The target is molybdopterin-guanine dinucleotide biosynthesis protein B from Marinilabiliaceae, possibly a single domain of it: MNYYPNILLIAGNGRNVGKTTLACRVIAQLAKTTEVYAVKISSHFHVLDKEADILMETSDCCIVNETLDSSKDSSRMLKAGATTVFYVQCKNEHLPVMFEQLRQLLPMDKPLIIESGGLYNILEPSIFYYIRGKDTSKEKLVREGRSRINVTPDEAAGLDIEKIAFINGGITKTKQS

The starting design is a 77-residue minibinder: GLTEKRRTKGIELFKQMASAFLKHEYGLPPSDIINLDDVEIEIELLPKDRVAFIADIEFNGKTHYMRRSFPIKDLDQ

In silico complex, binder last:
């Protein structure tokens, strides 16, 4: 399992637990000092907007380059200050080959903030925030690991993201308060 | 239109992507060579100086749809 010091992952056990909000806070913090890249990965396949900028598409996944006037959560990441945002639709079993393509499309020497739980099963990031809401009946099959930090939605909202920095090619947190 | 250099580069990159997905789909080693020389690859010019490479690839008894797009300038290596 490969280690990616530039990657911070965010996932949670349901919709509206604050995943995209936390991602945007991290993006805005890191963007103060460097270019920041972001990806949102969905295992659901929705009909894409007619004018979507599709970079790659197969029967099993696609990669879309987001714009500021696209409809949803991934455009919030652009507004938060990300240089480039990709929206990805991909079944979990195809995540390894999709991520290999993603590595060719993005600089791996800059911060990469990814909203995905499935990637934690195939790679080791610098940090993985897992947001656990009250309804645990939809708990995802995501491994335990050294970089995994479980938080409630309230704890996620209170994270001291000002302690998050990009140093020597890696995302790091200096201290917990 | 595309120059021959840009067309050649785009086809090369498309085949690299297609090979990666086919190897993954069928559990083939990354070192395997998949012959895609007979694949008919369609080229579509897109708005904002972009281009797409598109194919239906027959492999292992199944048809696999694949599409890859680039800014045209990225095909100048």
């Amino acid at each position: 399992m490969n280690y990616y010091p530039n990657i911070l992952l965010i996932a949670g056990n349901g919709r509206n637990v604050g995943k995209t909000t936390l991602a945007c806070r991290v993006i805005a913090q890191l963007a103060k000092t460097t270019e920041v890249y972001a990806v949102k990965i969905s295992s659901h396949f929705h009909v894409l907007d007619k004018e979507a900028d599709i970079l790659m598409e197969t029967s099993d996944c696609c990669i879309v380059n987001e714009t500021l006037d696209s409809s949803k959560d991934s455009s919030r990441m652009l507004k938060a200050g990300a240089t480039t945002v990709f929206y990805v639709q991909c079944k979990n079993e195809h995540l390894p080959v999709m991520f290999e393509q993603l590595r060719q499309l993005l600089p791996m020497d800059k911060p990469l903030i990814i909203e995905s739980g499935g990637l934690y099963n195939i790679l080791e990031p610098s940090i993985f925030y897992y947001i656990r809401g009250k309804d645990t009946s939809k708990e995802k099959l995501v491994r335990e690991g050294r970089s995994r930090i479980n938080v409630t939605p309230d704890e996620a909202a209170g994270l001291d993201i000002e302690k998050i920095a990009f140093i020597n090619g890696g995302i790091t947190k200096t201290k917990q308060s | 239109g595309l120059t021959e250099k840009r067309r050649t580069k785009g086809i090369e990159l498309f085949k690299q992507m297609a090979s990666a997905f086919l190897k993954h789909e069928y559990g083939l080693p990354p070192s395997d060579i998949i012959n895609l020389d007979d694949v008919e690859i369609e080229i579509e010019l897109l708005p904002k100086d972009r281009v797409a490479f598109i194919a239906d690839i027959e492999f292992n008894g199944k048809t696999h749809y694949m599409r890859r797009s680039f800014p045209i300038k990225d095909l100048d290596q």

The site on the target has two parts. One runs from D53 to C61 and includes the strand L55 to T58; the other is a helical surface that includes E93, H94, P96, V97 and Q101. The binder's third strand pairs with the target's strand, while its first helix lies across both parts. All structures and binding effects here are inferred by computation, not observed in experiments.

Each variant is built from and compared with the template, the best design so far, which at first is the starting design.

What do Y65R and R68E do in the binder's third strand? Predicted binding is much weaker, and the variant has no reliable placement on the target. In the template, Y65 rests against the target's E57, while R68 lies along M56 and hydrogen-bonds to the backbone of L55. Glutamate cannot donate that bond and brings negative charge to an already acidic stretch, though losing the tyrosine ring may also matter.

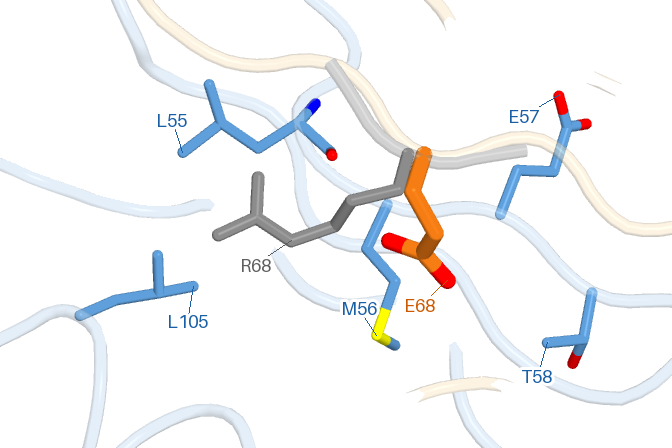
R68E laid onto the template's pose near target L55, M56 and E57, with the old side chain gray, the new one orange and target residues blue. Throughout, dashed lines are the polar contacts of just the one model drawn; the description keeps to bonds found in a majority of the models.

How do F21E and E25M fare in the first helix? They come out far behind in the prediction, with no dependable binding arrangement. The binder's F21 normally nestles among target M56, T58, C61, V97 and Q101, where burying a charge would probably be costly. Methionine at 25 removes a like charge near target D60, but also gives up a hydrogen bond to H94.

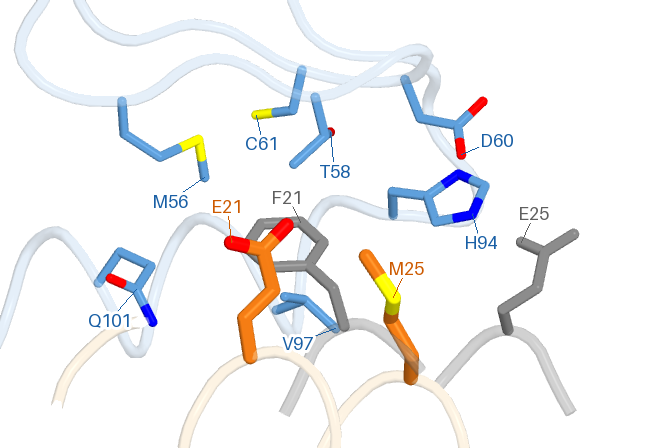
F21E and E25M with target M56, T58, D60, H94 and V97.

What about A20W in the first helix with R67H in the third strand? The pair is predicted to impair binding severely, leaving the complex uncertain. The binder's small A20 only grazes target V97 and Q101, so tryptophan may not fit. R67 bonds to target E57 from backbone to backbone, which histidine could also do, but arginine's positive charge may suit this acidic neighborhood better.

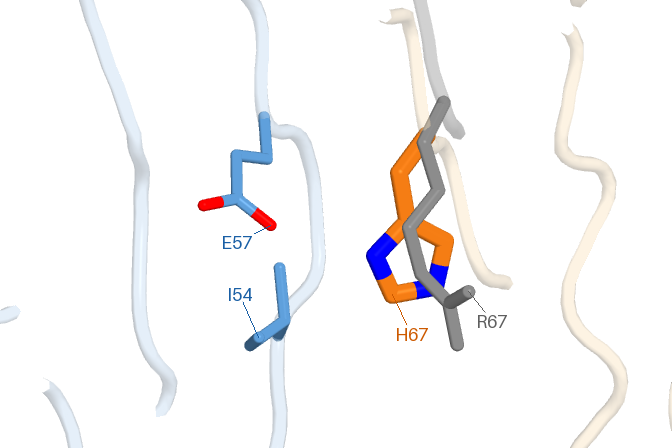
R67H beside target I54 and E57.

Do F21L and H24F, both in the first helix, shift the prediction? Predicted binding is weaker. The binder's L21 still meets target M56 and V97 but no longer reaches T58, C61 or Q101. F24 covers E93, H94, P96 and V97, without histidine's hydrogen bond to the E93 backbone. Elsewhere, binder E25 loses its bond to H94 and Y65 gains contact with T58. Poorer filling at 21 is a plausible cause.

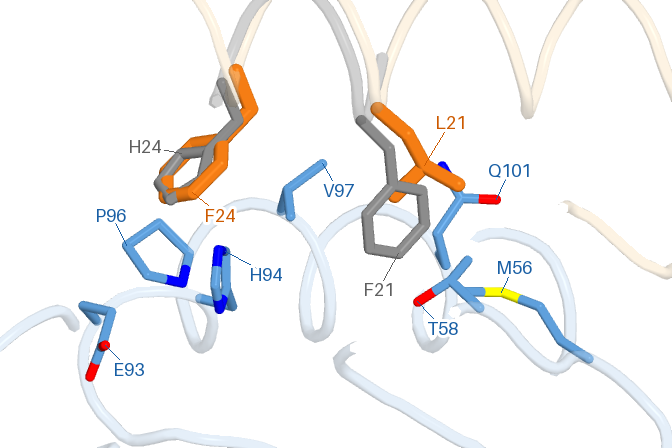
F21L and H24F with target M56, T58, H94, P96 and V97.

What follows from R50E in the second strand and R67M in the third? This variant falls far behind in the prediction and cannot be docked with confidence. The binder's R50 forms a salt bridge with target D53, and glutamate would turn that attraction into repulsion. Methionine at 67 could keep the backbone bond to E57, but removes another positive charge facing an acidic site.

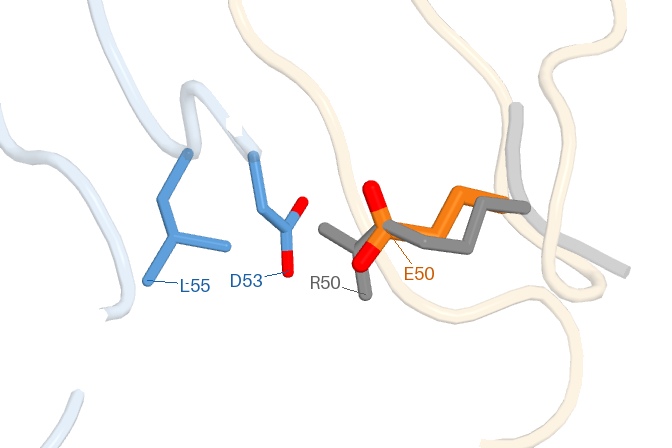
R50E laid onto the template's pose near target D53 and L55.

How does the binder respond to M17L in the first helix and R68A in the third strand? Predicted binding weakens sharply, and no trustworthy complex emerges. Both original side chains lean on target M56, and M17 also meets Q101. Leucine is shorter and branched, while alanine loses arginine's reach and its bond to the L55 backbone. Together they may leave M56 poorly covered.

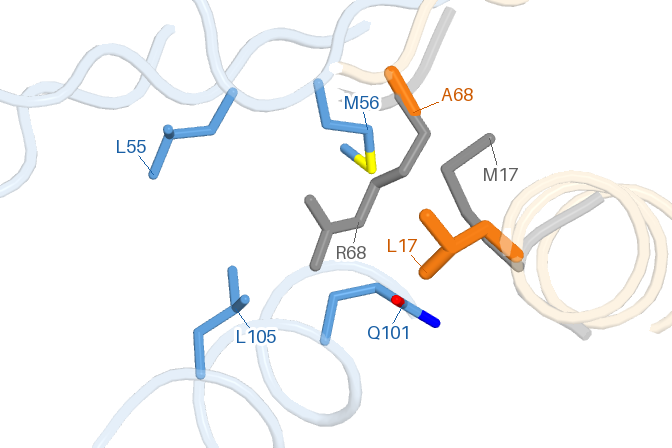
R68A and M17L around target L55, M56 and Q101.

What happens when H24F is paired with P71A in the third strand? The variant comes out ahead in the prediction and becomes the template. The binder's F24 trades the hydrogen bond to the target's E93 backbone for nonpolar contact with that residue, and still covers H94, P96 and V97. A hydrophobic ring plausibly suits the proline and valine. Position 71 makes no lasting target contact either way, though it could act through the fold. The result also points to F21L as the likelier liability in the earlier pairing with H24F.

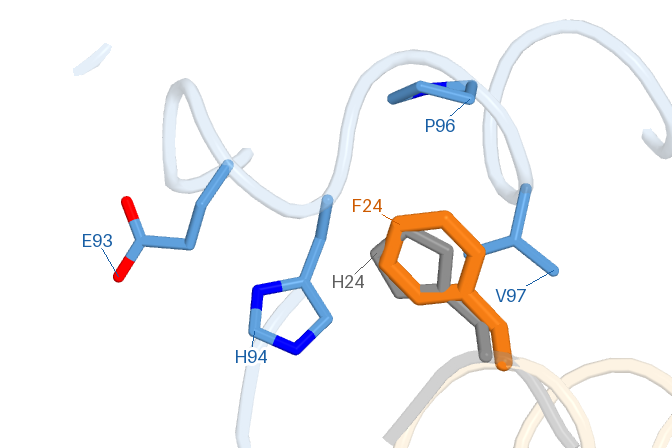
H24F against target E93, H94, P96 and V97.

What is the effect of R50K and S69M, in the second and third strands? Predicted binding is about the same, so the template stays. The binder's K50 preserves the salt bridge to target D53. M69 replaces serine's hydrogen bond to the I54 backbone with side-chain contact along I54 and L55, and keeps the backbone pairing with L55. Binder Y65 and R67 gain bonds to target S59 and I54, respectively, without a net predicted benefit.

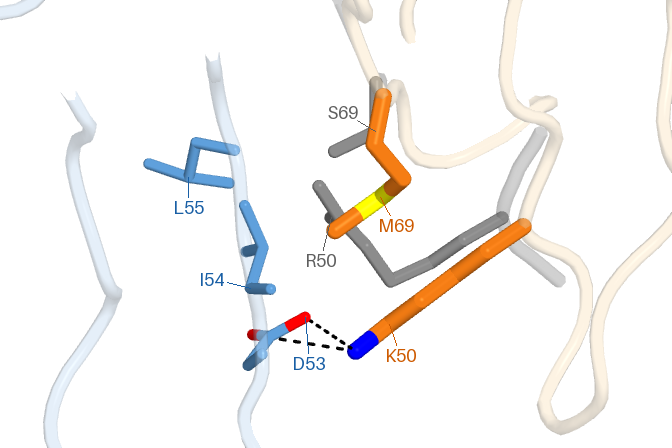
S69M and R50K near target D53, I54 and L55.

Where do F24N and E25S, neighbors in the first helix, leave the design? They put it far behind in the prediction. The binder's N24 hydrogen-bonds to target H94 and touches V97, but abandons E93 and P96. S25 avoids the like charge near D60, yet only brushes H94, to which glutamate was bonded. Binder Y65 gains a backbone bond with S59. New polar bonds apparently cannot make up for the reduced coverage of the target's helical surface.

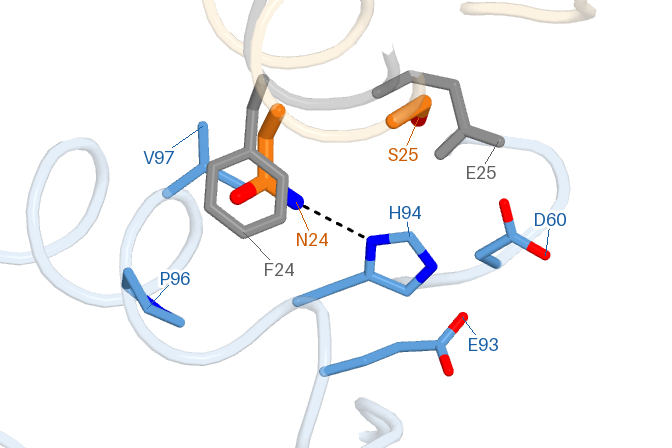
F24N and E25S with target D60, H94, P96 and V97.

How do F24I in the first helix and S69W in the third strand compare with the template? Predicted binding is far weaker, and the binder's position is unresolved. Isoleucine is hydrophobic but lacks the flat face that F24 spreads over target E93, H94, P96 and V97. Tryptophan forfeits serine's bond to the I54 backbone and may crowd the paired strands. Either change could be responsible.

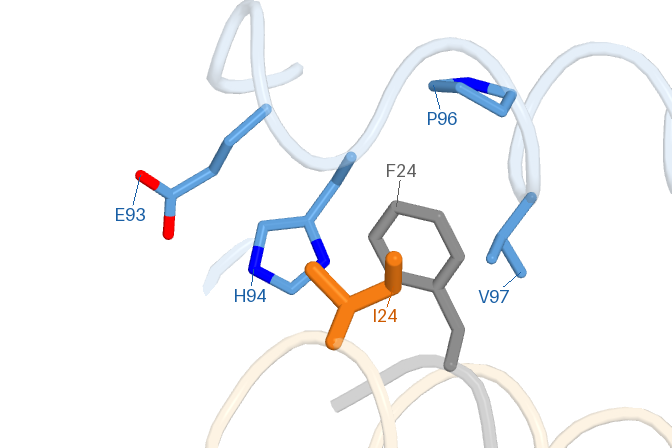
F24I beside target E93, H94, P96 and V97.

What comes of F24H together with M66F in the third strand? The variant is roughly level in the prediction and is not kept. The binder's H24 regains its hydrogen bond to the target's E93 backbone. F66 sits against T58, where methionine only skimmed E57 and T58, and binder Y65 adds bonds to S59. The changes may both be neutral, or they may offset each other.

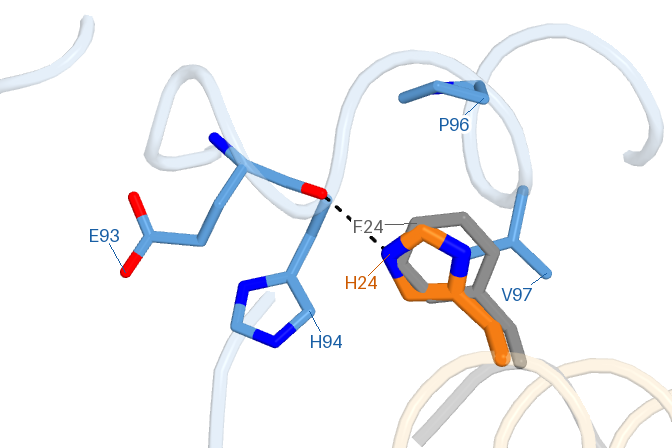
F24H with target E93, H94, P96 and V97.

And if M66F is combined with P30K, in a binder loop? This pair is predicted to improve binding and becomes the template. The binder's F66 again settles against target T58, a firmer contact than methionine made. K30 comes just within reach of E100, whereas proline had no steady contact, and may add some charge attraction. If F66 is helping, the return to histidine at 24 may have masked it before, but no variant tests it alone.

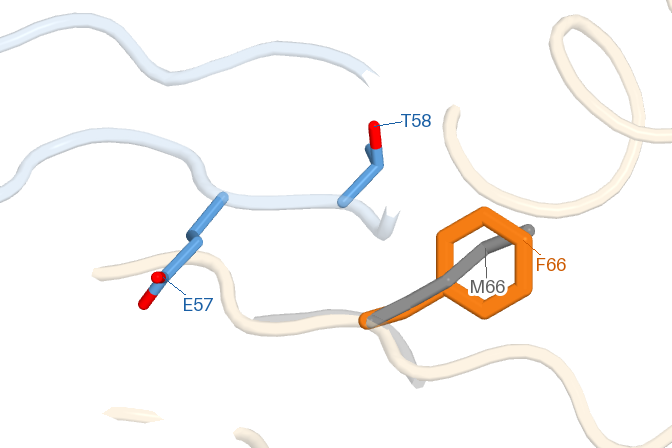
M66F beside target E57 and T58.

What do F24Y in the first helix and Y65L in the third strand bring? They are predicted to impair binding. The binder's Y24 retains the ring's contacts and adds a hydrogen bond to the target's E93 backbone. R68 also recovers a bond to the L55 backbone that the current template lacks. L65, however, makes only glancing contact with E57, T58 and S59, so losing tyrosine's broad contact with E57 is the likelier cost.

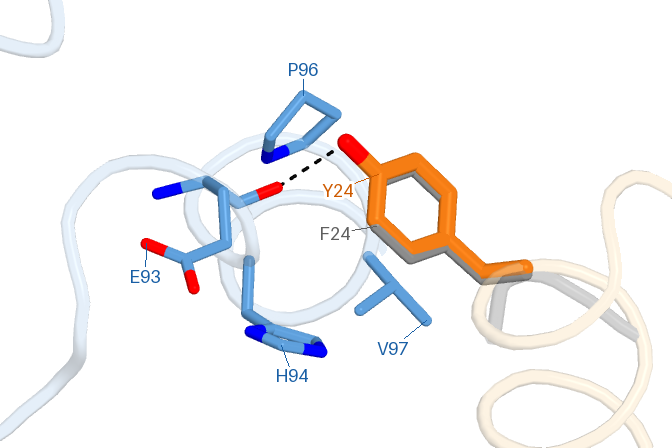
F24Y against target E93, H94, P96 and V97.

How does the third strand take R68A and S69P? The variant comes out far behind in the prediction, with no credible fit to the target. Alanine strips away most of the side chain that rests on target M56. Proline has neither serine's hydroxyl for the I54 backbone nor a backbone NH to donate, so it probably disturbs the pairing with L55.

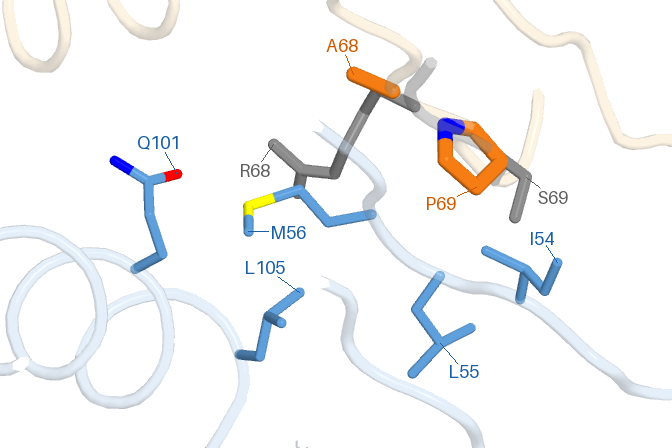
S69P and R68A near target I54, L55 and M56.

Do R6Q in the first helix and K73V in the second make a difference? Predicted binding is essentially unchanged, and the template is retained. Neither binder position has a persistent target contact before or after. Removing positive charge this far from the site appears to matter little.

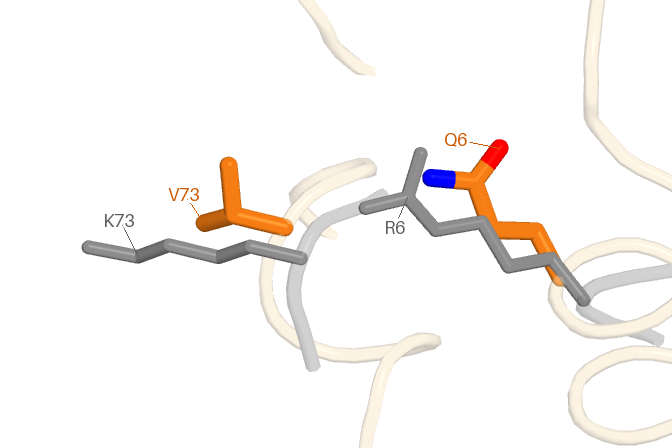
R6Q and K73V, with no target residue close enough to be drawn.

What results from R67H and S69F in the third strand? Predicted binding is much weaker. The binder's H67 and F69 keep their backbone bonds to target E57 and L55, and R68 regains its bond to L55. F69 exchanges serine's hydrogen bond for contact with I54 and L55, much as the tolerated methionine did. These contacts do not explain so large a drop. Lost charge at 67 or a rigid ring at 69 might.

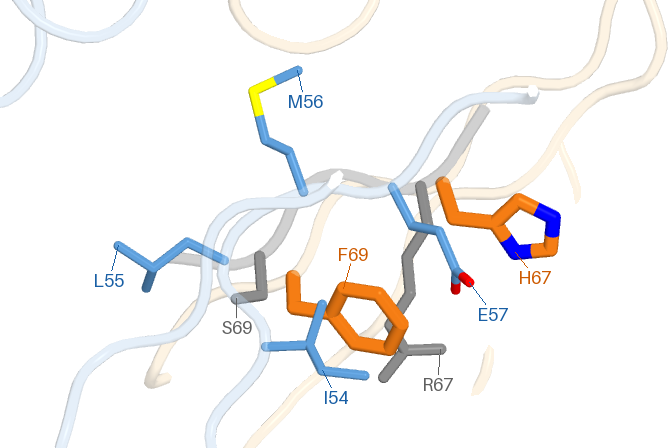
S69F and R67H along target I54, L55, M56 and E57.

How does F24Y fare alongside P29S, in a binder loop? The prediction is about even, so the template stands. The binder's Y24 covers target H94, P96 and V97 and bonds to the E93 backbone, while R68 bonds to L55. Position 29 stays clear of the target. Tyrosine thus seems acceptable at 24, which supports Y65L as the cause of the earlier loss with F24Y.

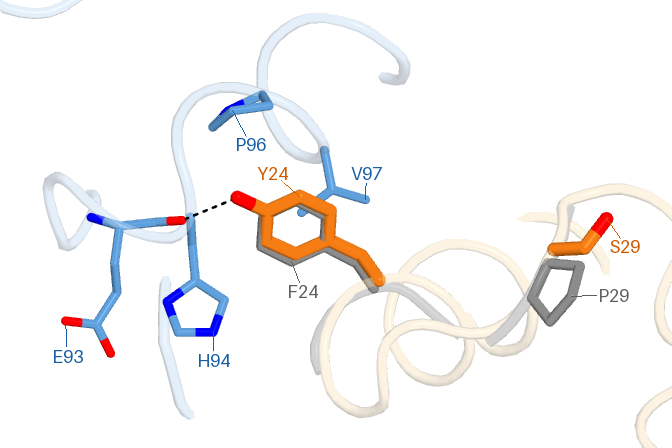
F24Y near target E93, H94, P96 and V97.

The best design overall carries H24F, P30K, M66F and P71A. It comes out ahead of the starting design in the prediction, with a confidently modelled interface.

Its sequence is: GLTEKRRTKGIELFKQMASAFLKFEYGLPKSDIINLDDVEIEIELLPKDRVAFIADIEFNGKTHYFRRSFAIKDLDQ

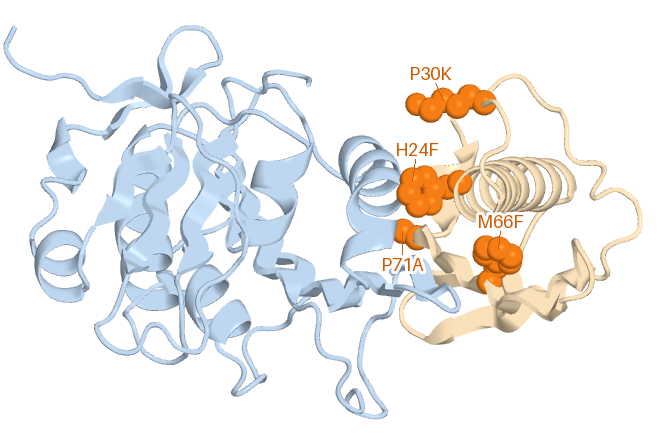
The final complex, with the target pale blue, the binder pale orange and the side chains that differ from the start shown as orange spheres.

The predictions favor a binder that pairs a strand with the target's strand and covers the neighboring surface with large side chains. Since changes came in pairs, preferences at single positions remain inferences. In the binder's first helix, keep M17 against target M56 and Q101, and F21 filling the space between M56, T58 and V97. Position 24 suits a flat ring over H94, P96 and V97: phenylalanine or tyrosine, with histidine perhaps less favorable. E25 supplies a bond to H94, and neither variant that removed it to leave D60 without a like-charged neighbor was favored.

In the binder's strands, the predictions favor aromatic rings at 65 and 66 against target E57 and T58, arginine at 67 and 68, and arginine or lysine at 50 opposite D53. Position 69 should preserve the backbone pairing with L55, with serine or flexible methionine. The modelled losses argue against acidic residues at binder positions 21, 50 and 68, against trimming 21, 24, 65 or 68, against tryptophan at 20, and against proline or aromatic rings at 69. Extra hydrogen bonds alone do not reliably strengthen predicted binding.